# Nanobody swaps against an ASCH domain-containing protein

Target sequence (possibly a single domain of the protein): MKYKVGDVVLVETFAGPKVHVRLKKRILKPKNGWGADGWDAQLIYKKEVDTLRKNGVPYKKDTKPVVFVFDWHIIKRKR

Starting nanobody (VHH): QVQLQESGGGLVQPGGSLRLSCAASGRGFSIYDMGWFRQAPGKGREFVASISGSGGSTDYTDSVKGRFTISRDNAKNTMYLQMNNLKPEDTATYYCARWLSYNGKFILSSKVHWGQGTQVTVSS

Predicted complex (target, then binder):
């Protein structure tokens, strides 16, 4: 099943709760370079952002930070 | 396993200065973004400042802009926070942290590594 810009997906975090992000930009691994397939994505639920912020990461008091997620950490589309 | 060790905290009068250091063990220091966070009693841990792996990009929470300067020395595997014009509201335990980013965005599935904290107390 393919994902697209605007999809809300459930993703894994490191040793923390699974969270929802909105997919913003497709990032493809460069053919002759470093990287991996994934997405620039935005956290969308304040409760999840607040939980993650308690463990660090958001740079400022911004309720919807943009992060990077690897394809293989996407669990499912929200329905 | 990586260890981050903060130092340089202490008791200082309002208007004073302190310089915090965060020494990292392990390989690949320069690939990590790093930052300082602080936690006052009864409050959550809050972002203070961050610096990219190369040192070319920095960011600060509004309340410390112009007073605090984050820097890093990748040859010494150490990050610093110069804190000037300290105020009682800066009183907190200060933690250093490191994480991986891709194109300037935190890799959500990656581990954030934390130090043990150093106390900064600003009191007359």
């Amino acid at each position: 099943m393919k994902y697209k810009v605007g999809d809300v997906v459930l993703v894994e975090t490191f040793a923390g709760p699974k969270v929802h992000v909105r997919l913003k930009k497709r990032i493809l691994k460069p053919k002759n370079g470093w990287g991996a397939d994934g997405w620039d994505a935005q956290l969308i639920y304040k409760k999840e952002v607040d939980t993650l912020r308690k463990n660090g990461v958001p740079y400022k008091k911004d309720t919807k930070p943009v992060v990077f997620v690897f394809d293989w950490h996407i669990i499912k589309r929200k329905r | 396993q990586v260890q981050l060790q903060e130092s340089g905290g202490g008791l200082v009068q309002p208007g004073g200065s302190l310089r915090l250091s965060c020494a990292a063990s392990g390989r690949g220091f320069s690939i990590y973004d790093m930052g300082w966070f602080r936690q006052a009693p009864g409050k959550g841990r809050e972002f203070v400042a961050s610096i990219s792996g190369s040192g070319g990009s920095t960011d600060y929470t509004d309340s410390v802009k112009g007073r605090f300067t984050i820097s890093r020395d990748n040859a010494k595997n150490t990050m610093y926070l110069q804190m000037n014009n300290l105020k009682p509201e800066d009183t907190a335990t200060y933690y250093c942290a490191r994480w991986l980013s891709y194109n300037g965005k935190f890799i959500l599935s990656s581990k954030v590594h934390w130090g043990q904290g150093t106390q900064v107390t600003v009191s007359s």

The site covered a target strand from Val66 to Phe70, flanked by Glu12 to Phe14, Asp40, His73 and a loop from Gly56 to Lys60. The binder's CDR3 lay along that strand, with CDR2 and framework residues at the loop. Numbering runs sequentially along each chain, without an antibody scheme.

All structures and effects here came from prediction and may not reflect real binding. Each mutant was compared with the parent sequence, the best design up to that point, which changed only where stated.

## D33I, I107L and S110G

Binder Asp33, in CDR1, had no steady contact. In CDR3, Ile107 rested against target Phe68 and Phe70, and Ser110 grazed target Phe14. The calculation strongly disfavored the mutant and could not place it reliably. Leucine's different branching or glycine's flexibility may have unsettled the loop.

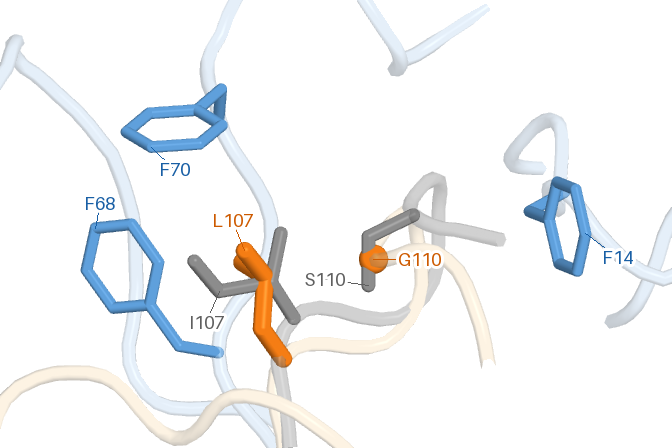
I107L and S110G near target Phe14, Phe68 and Phe70, with old side chains gray, new ones orange and target residues blue. The close-ups each come from a single predicted structure, whose polar contacts are dashed; the text counts only contacts that most of the models share.

## G104L and I107Y

Binder Gly104 made no lasting contact, while Ile107 lay on target Phe68 and Phe70. This mutant was expected to be a much weaker binder. No dependable complex emerged; tyrosine may have crowded the target's rings, or the loop may have needed glycine's backbone freedom.

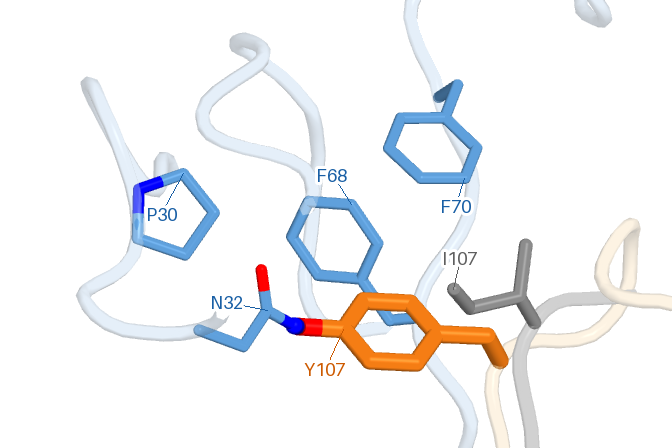
I107Y near target Pro30, Asn32, Phe68 and Phe70.

## F106P and L108F

Binder Phe106 touched target Val57 and Val67, and Leu108 touched target Thr13, Val67 and Val69. Both formed backbone hydrogen bonds with target Phe68. The modelled interaction got far weaker, leaving the binding mode uncertain. Proline, lacking a backbone NH, could have disrupted the strand pairing, and phenylalanine may have been too large.

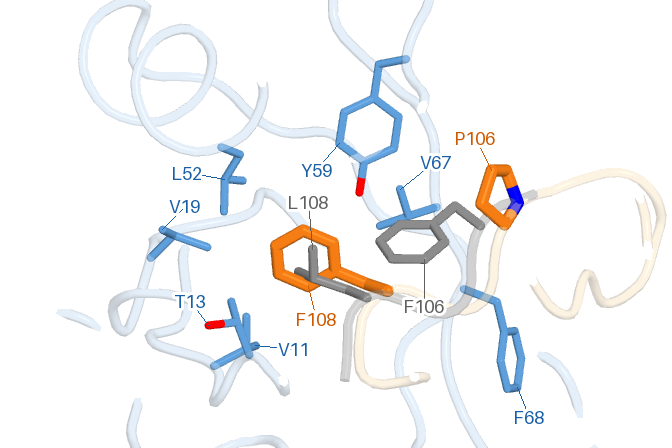
F106P and L108F near target Thr13, Tyr59, Val67 and Phe68.

## D59N, G104R and S110F

Binder Asp59, in CDR2, formed a salt bridge with target Lys60; Gly104 had no steady partner, and Ser110 only brushed target Phe14. The combination was heavily disfavored by the calculation. Without a trustworthy structure, the lost charge could not be separated from the added CDR3 bulk.

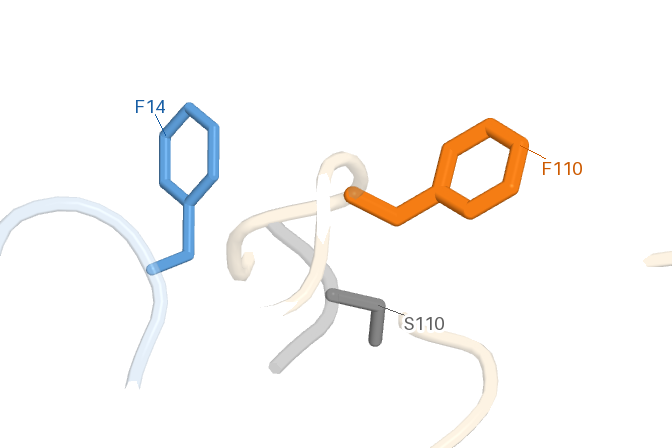
S110F near target Phe14, with the mutant overlaid on the parent complex.

## L108I and S109D

Binder Leu108 sat against target Thr13, Val67 and Val69, and Ser109 hydrogen-bonded to target His73. The modelled interaction got weaker. Both new residues kept these contacts, although binder Phe47 lost target Tyr59 and binder Tyr102 lost target Gly35. The aspartate may have been unwelcome near the target's negative Glu12.

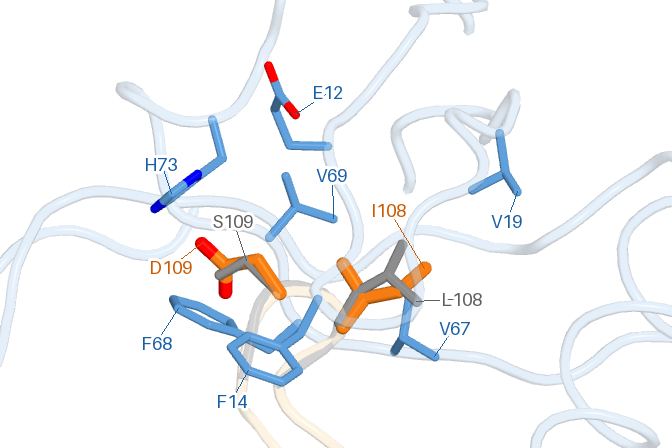
L108I and S109D near target Glu12, Val67, Val69 and His73.

## D59E and F106S

Binder Asp59 paired with target Lys60, and Phe106 covered target Val57 and Val67. A much weaker binder was expected. Glu59 touched the lysine without a salt bridge, while Ser106 kept the backbone bond but traded both valines for target Tyr59. Binder Tyr102 gained target Trp34. Losing nonpolar cover over the valines plausibly contributed.

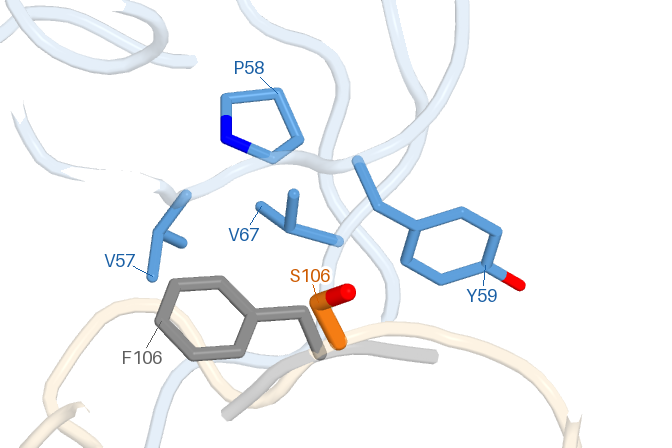
F106S near target Val57, Pro58, Tyr59 and Val67.

## D59V and L108F

These swaps replaced binder Asp59, the partner of target Lys60, and Leu108, which met target Thr13, Val67 and Val69. The calculation strongly disfavored them and found no convincing arrangement. A second poor result with L108F suggested limited room there, though the swap was never tested alone.

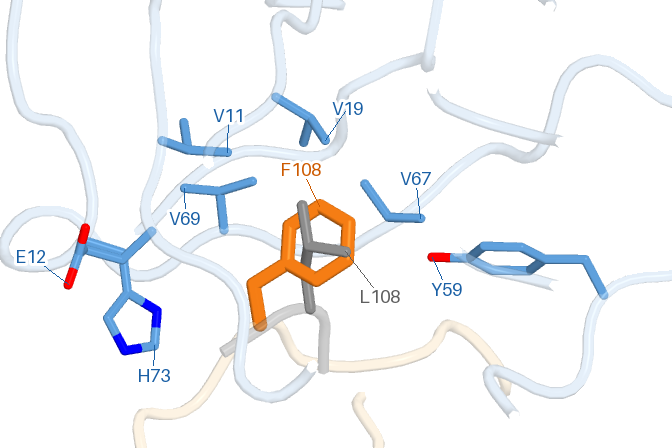
L108F near target Val11, Val19, Val67 and Val69.

## F106V and S109M

Binder Phe106 contacted target Val57 and Val67, and Ser109 bonded to target His73. The mutant was expected to be a weaker binder. Val106 kept the backbone bond but touched target Pro58 instead of the valines. Met109 spread across target Glu12, Thr13, Phe14 and His73, and binder Tyr102 reached target Trp34. The broader contact perhaps did not repay the lost hydrogen bond to His73.

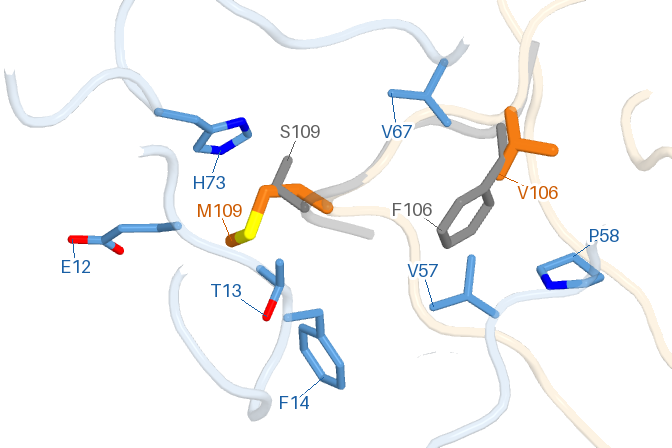
F106V and S109M near target Glu12, Phe14, Pro58, Val67 and His73.

## Y102W and S110K

In the binder's CDR3, Tyr102 leaned on target Ile27, Gly35 and Phe68, and Ser110 skimmed target Phe14. The modelled interaction was essentially unchanged, so the parent sequence stayed. Trp102 touched target Ile27, Pro30, Trp34 and Phe68, and Lys110 reached target Phe70. Both positions apparently had room for larger side chains, with no net gain.

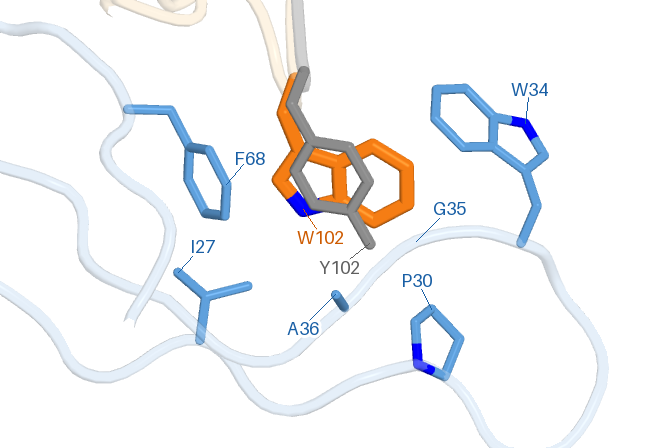
Y102W near target Ile27, Pro30, Trp34 and Phe68.

## F106V, S109K and V112T

Binder Phe106 lay over target Val57 and Val67, Ser109 bonded to target His73, and Val112 just reached target Val57. The calculation favored this mutant, and it became the parent sequence.

Lys109 formed a salt bridge with target Glu12 while touching Thr13 and His73. Val106 kept its backbone bond and met target Pro58 and Val67; Thr112 also met Pro58. Binder Phe47 lost target Tyr59. Since F106V had fared poorly alongside methionine at 109, the new charge pair was a likely contributor, though V112T could share the credit.

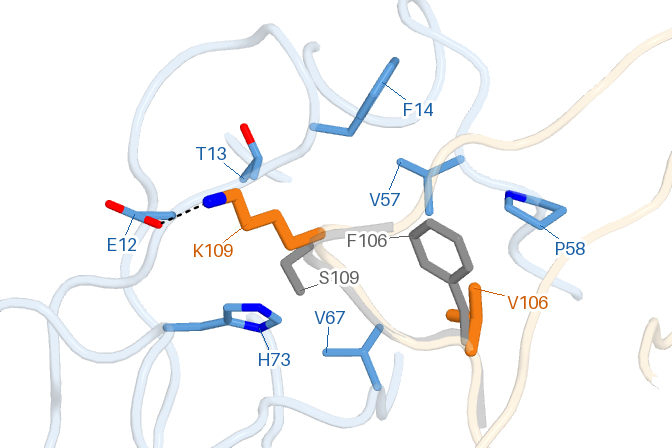
F106V and S109K near target Glu12, Thr13, Pro58, Val67 and His73.

## N103K, K105Y and T112M

Binder Asn103 hydrogen-bonded to target Asp40. Lys105 formed a salt bridge with that aspartate and lay along target Val66 to Phe68, while Thr112 touched target Pro58. The modelled interaction weakened sharply, and no reliable complex was found. Replacing both partners of Asp40 at once may have been costly.

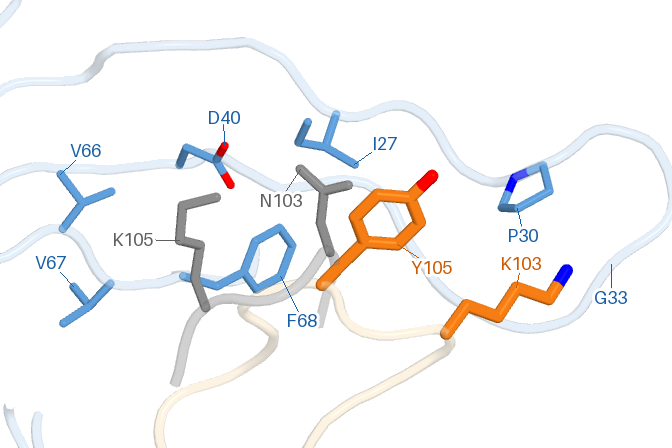
N103K and K105Y near target Asp40, Val66, Val67 and Phe68, overlaid on the parent complex.

## D59I and K105Q

Binder Asp59 and Lys105 formed salt bridges with target Lys60 and Asp40, respectively. The mutant was expected to bind far more weakly, and its placement was uncertain. Both swaps removed a charge, and glutamine's shorter chain may also have covered the target strand less well.

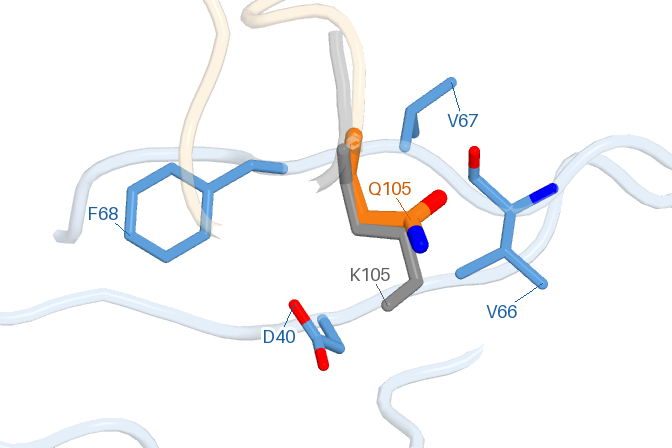
K105Q near target Asp40, Val66, Val67 and Phe68.

## D59E, Y102I and T112D

Binder Asp59 paired with target Lys60, Tyr102 touched target Ile27, Gly35, Phe68 and Phe70, and Thr112 met target Pro58. These swaps were strongly disfavored by the calculation.

Glu59 kept the salt bridge, Ile102 contacted target Pro30 and Phe68, and Asp112 left Pro58 and only grazed target Val57. Binder Leu100 gained target Trp34, but Lys105 and Lys109 lost their salt bridges. A charge beside the nonpolar target loop may have disturbed CDR3.

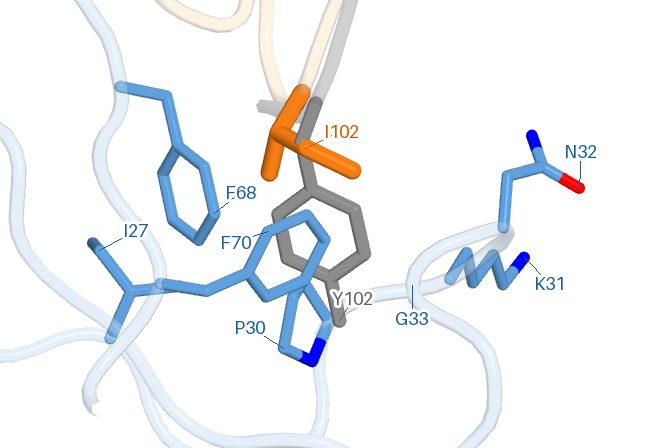
Y102I near target Ile27, Pro30, Phe68 and Phe70.

## S50W and K111L

Binder Ser50, in CDR2, hydrogen-bonded to target Lys60, and Lys111 in CDR3 lay against target Phe14. The modelled interaction got much weaker, with no credible binding mode. Tryptophan may not have fitted the serine's space, and leucine lacked lysine's reach and charge.

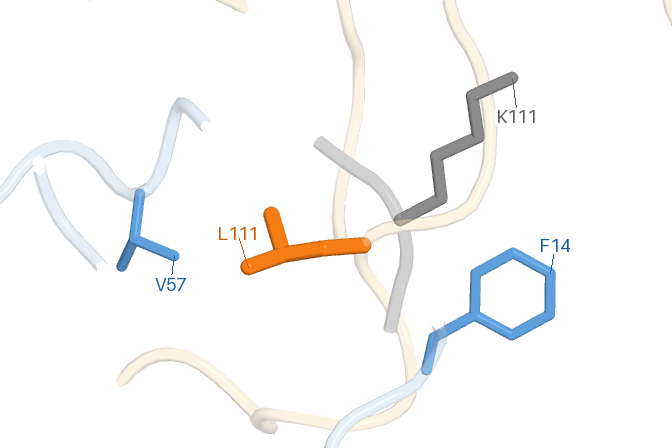
K111L near target Phe14 and Val57.

## I107S and L108E

Binder Ile107 touched target Phe68 and Phe70, and Leu108 touched target Thr13, Val57, Val67 and Val69. The calculation heavily disfavored the pair and could not settle on a complex. Polar side chains were probably a poor match for this largely hydrophobic surface.

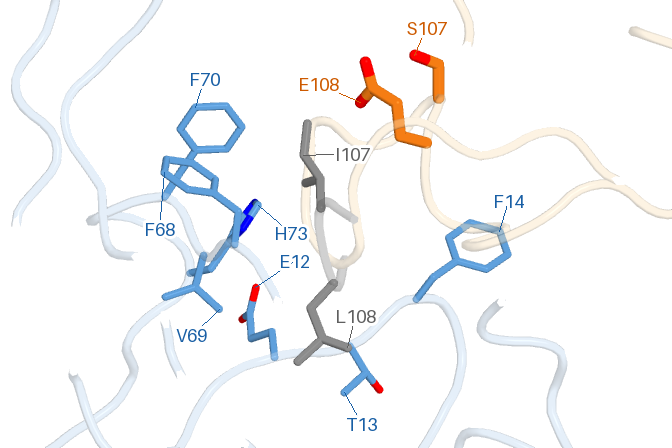
I107S and L108E near target Thr13, Phe68, Val69 and Phe70, overlaid on the parent complex.

## V106L, L108Y and T112I

Binder Val106 and Thr112 shared target Pro58, while Leu108 nestled among target Thr13 and the nearby valines. The result was expected to be a much weaker binder, and its structure was unreliable. Every swap added bulk, so crowding was a plausible cause.

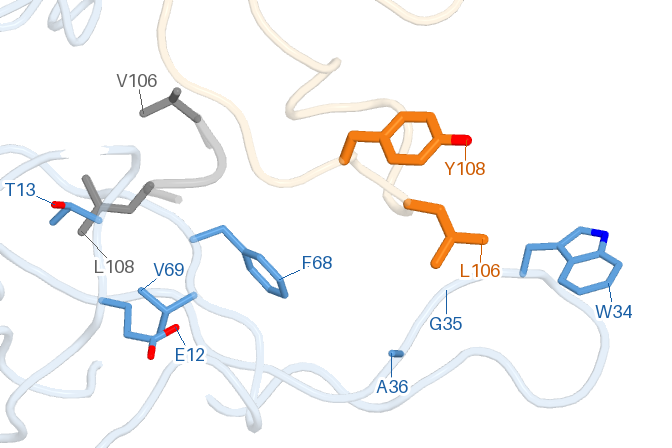
V106L and L108Y near target Thr13, Phe68 and Val69, overlaid on the parent complex.

## D59S and Y102V

Binder Asp59 held its salt bridge to target Lys60, and Tyr102 contacted target Ile27, Gly35, Phe68 and Phe70. The modelled interaction got stronger, making this mutant the parent sequence.

Ser59 still touched the lysine, and Val102 met target Pro30 and Phe68. The salt bridge and the aromatic ring were thus dispensable in this combination, but the contacts did not explain the gain. Isoleucine at 102 had touched the same residues in a strongly disfavored mutant.

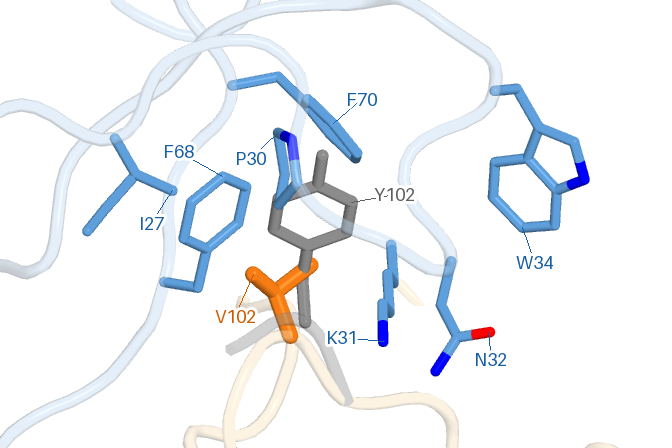
Y102V near target Ile27, Pro30, Phe68 and Phe70.

## L108V, K109H and T112N

Binder Leu108 contacted target Thr13, Val67 and Val69, Lys109 paired with target Glu12, and Thr112 rested on target Pro58. The calculation strongly disfavored this mutant.

Val108 lost Thr13, His109 touched target Thr13, Phe14 and His73 without a salt bridge, and Asn112 bonded to the backbone of target Gly56. The binder shifted, losing Ser59's contact with target Lys60, Val106's with target Val67 and Trp114's hydrogen bond to Gly56. Shorter side chains at 108 and 109 may have anchored CDR3 less firmly.

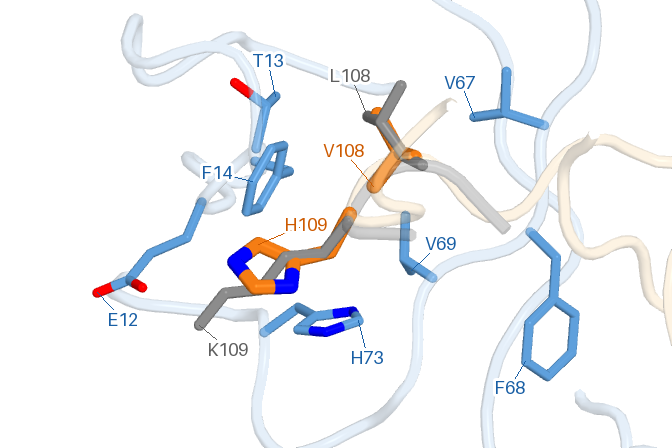
L108V and K109H near target Glu12, Thr13, Val67, Val69 and His73.

## K105I and I107D

Binder Lys105 lay along target Asp40, Val66, Val67 and Phe68, and Ile107 touched target Phe70. A far weaker binder was expected, and no dependable complex emerged. The swaps removed a positive charge near Asp40 and put a negative one beside an aromatic ring, both plausibly unfavorable.

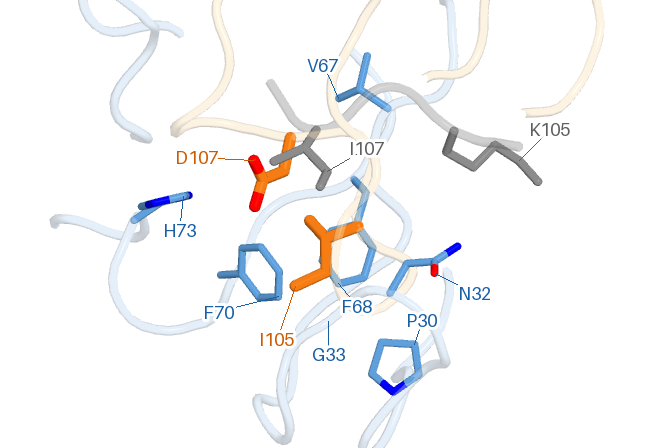
K105I and I107D near target Val67, Phe68 and Phe70, overlaid on the parent complex.

## The final design

The best design carried D59S, Y102V, F106V, S109K and V112T. It was expected to be a much stronger binder than the start, with a confidently modelled interface.

Final sequence: QVQLQESGGGLVQPGGSLRLSCAASGRGFSIYDMGWFRQAPGKGREFVASISGSGGSTSYTDSVKGRFTISRDNAKNTMYLQMNNLKPEDTATYYCARWLSVNGKVILKSKTHWGQGTQVTVSS

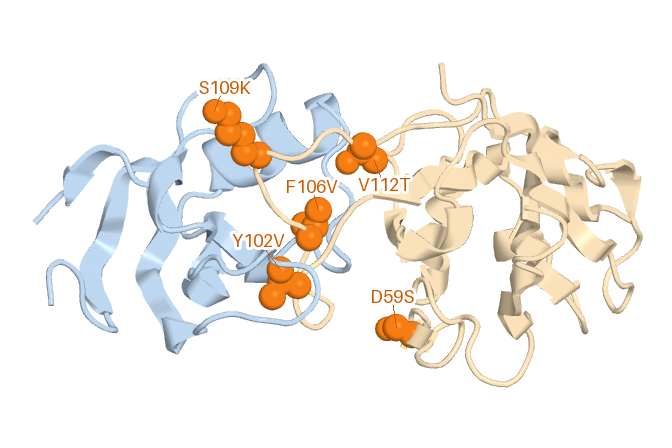
The whole final complex, with the target pale blue, the binder pale orange and side chains that differ from the start as orange spheres.

## What the target wanted

The predictions favored a CDR3 paired with the target strand, with binder positions 106 and 108 making backbone hydrogen bonds to target Phe68. Favored side chains were valine at 106 against target Pro58 and Val67, isoleucine at 107 against Phe70, and leucine at 108 against Thr13, Val67 and Val69. Lysines flanked this stretch: binder Lys105 lay by target Asp40, although without a salt bridge in the final model, Lys109 paired with target Glu12, and Lys111 rested on target Phe14.

Compact residues served at the edges, with binder Ser59 by target Lys60, Val102 by Pro30 and Phe68, and Thr112 by Pro58. Binder Phe37 and Trp99 also enclosed that proline, while framework Phe47 and Trp114 met target Lys60 and Gly56.

The calculation disfavored every mutant that replaced binder Lys105, Ile107 or Leu108, as well as those with proline or serine at 106 or aspartate at 109 or 112. Because swaps always came in groups, these were patterns to avoid rather than isolated effects.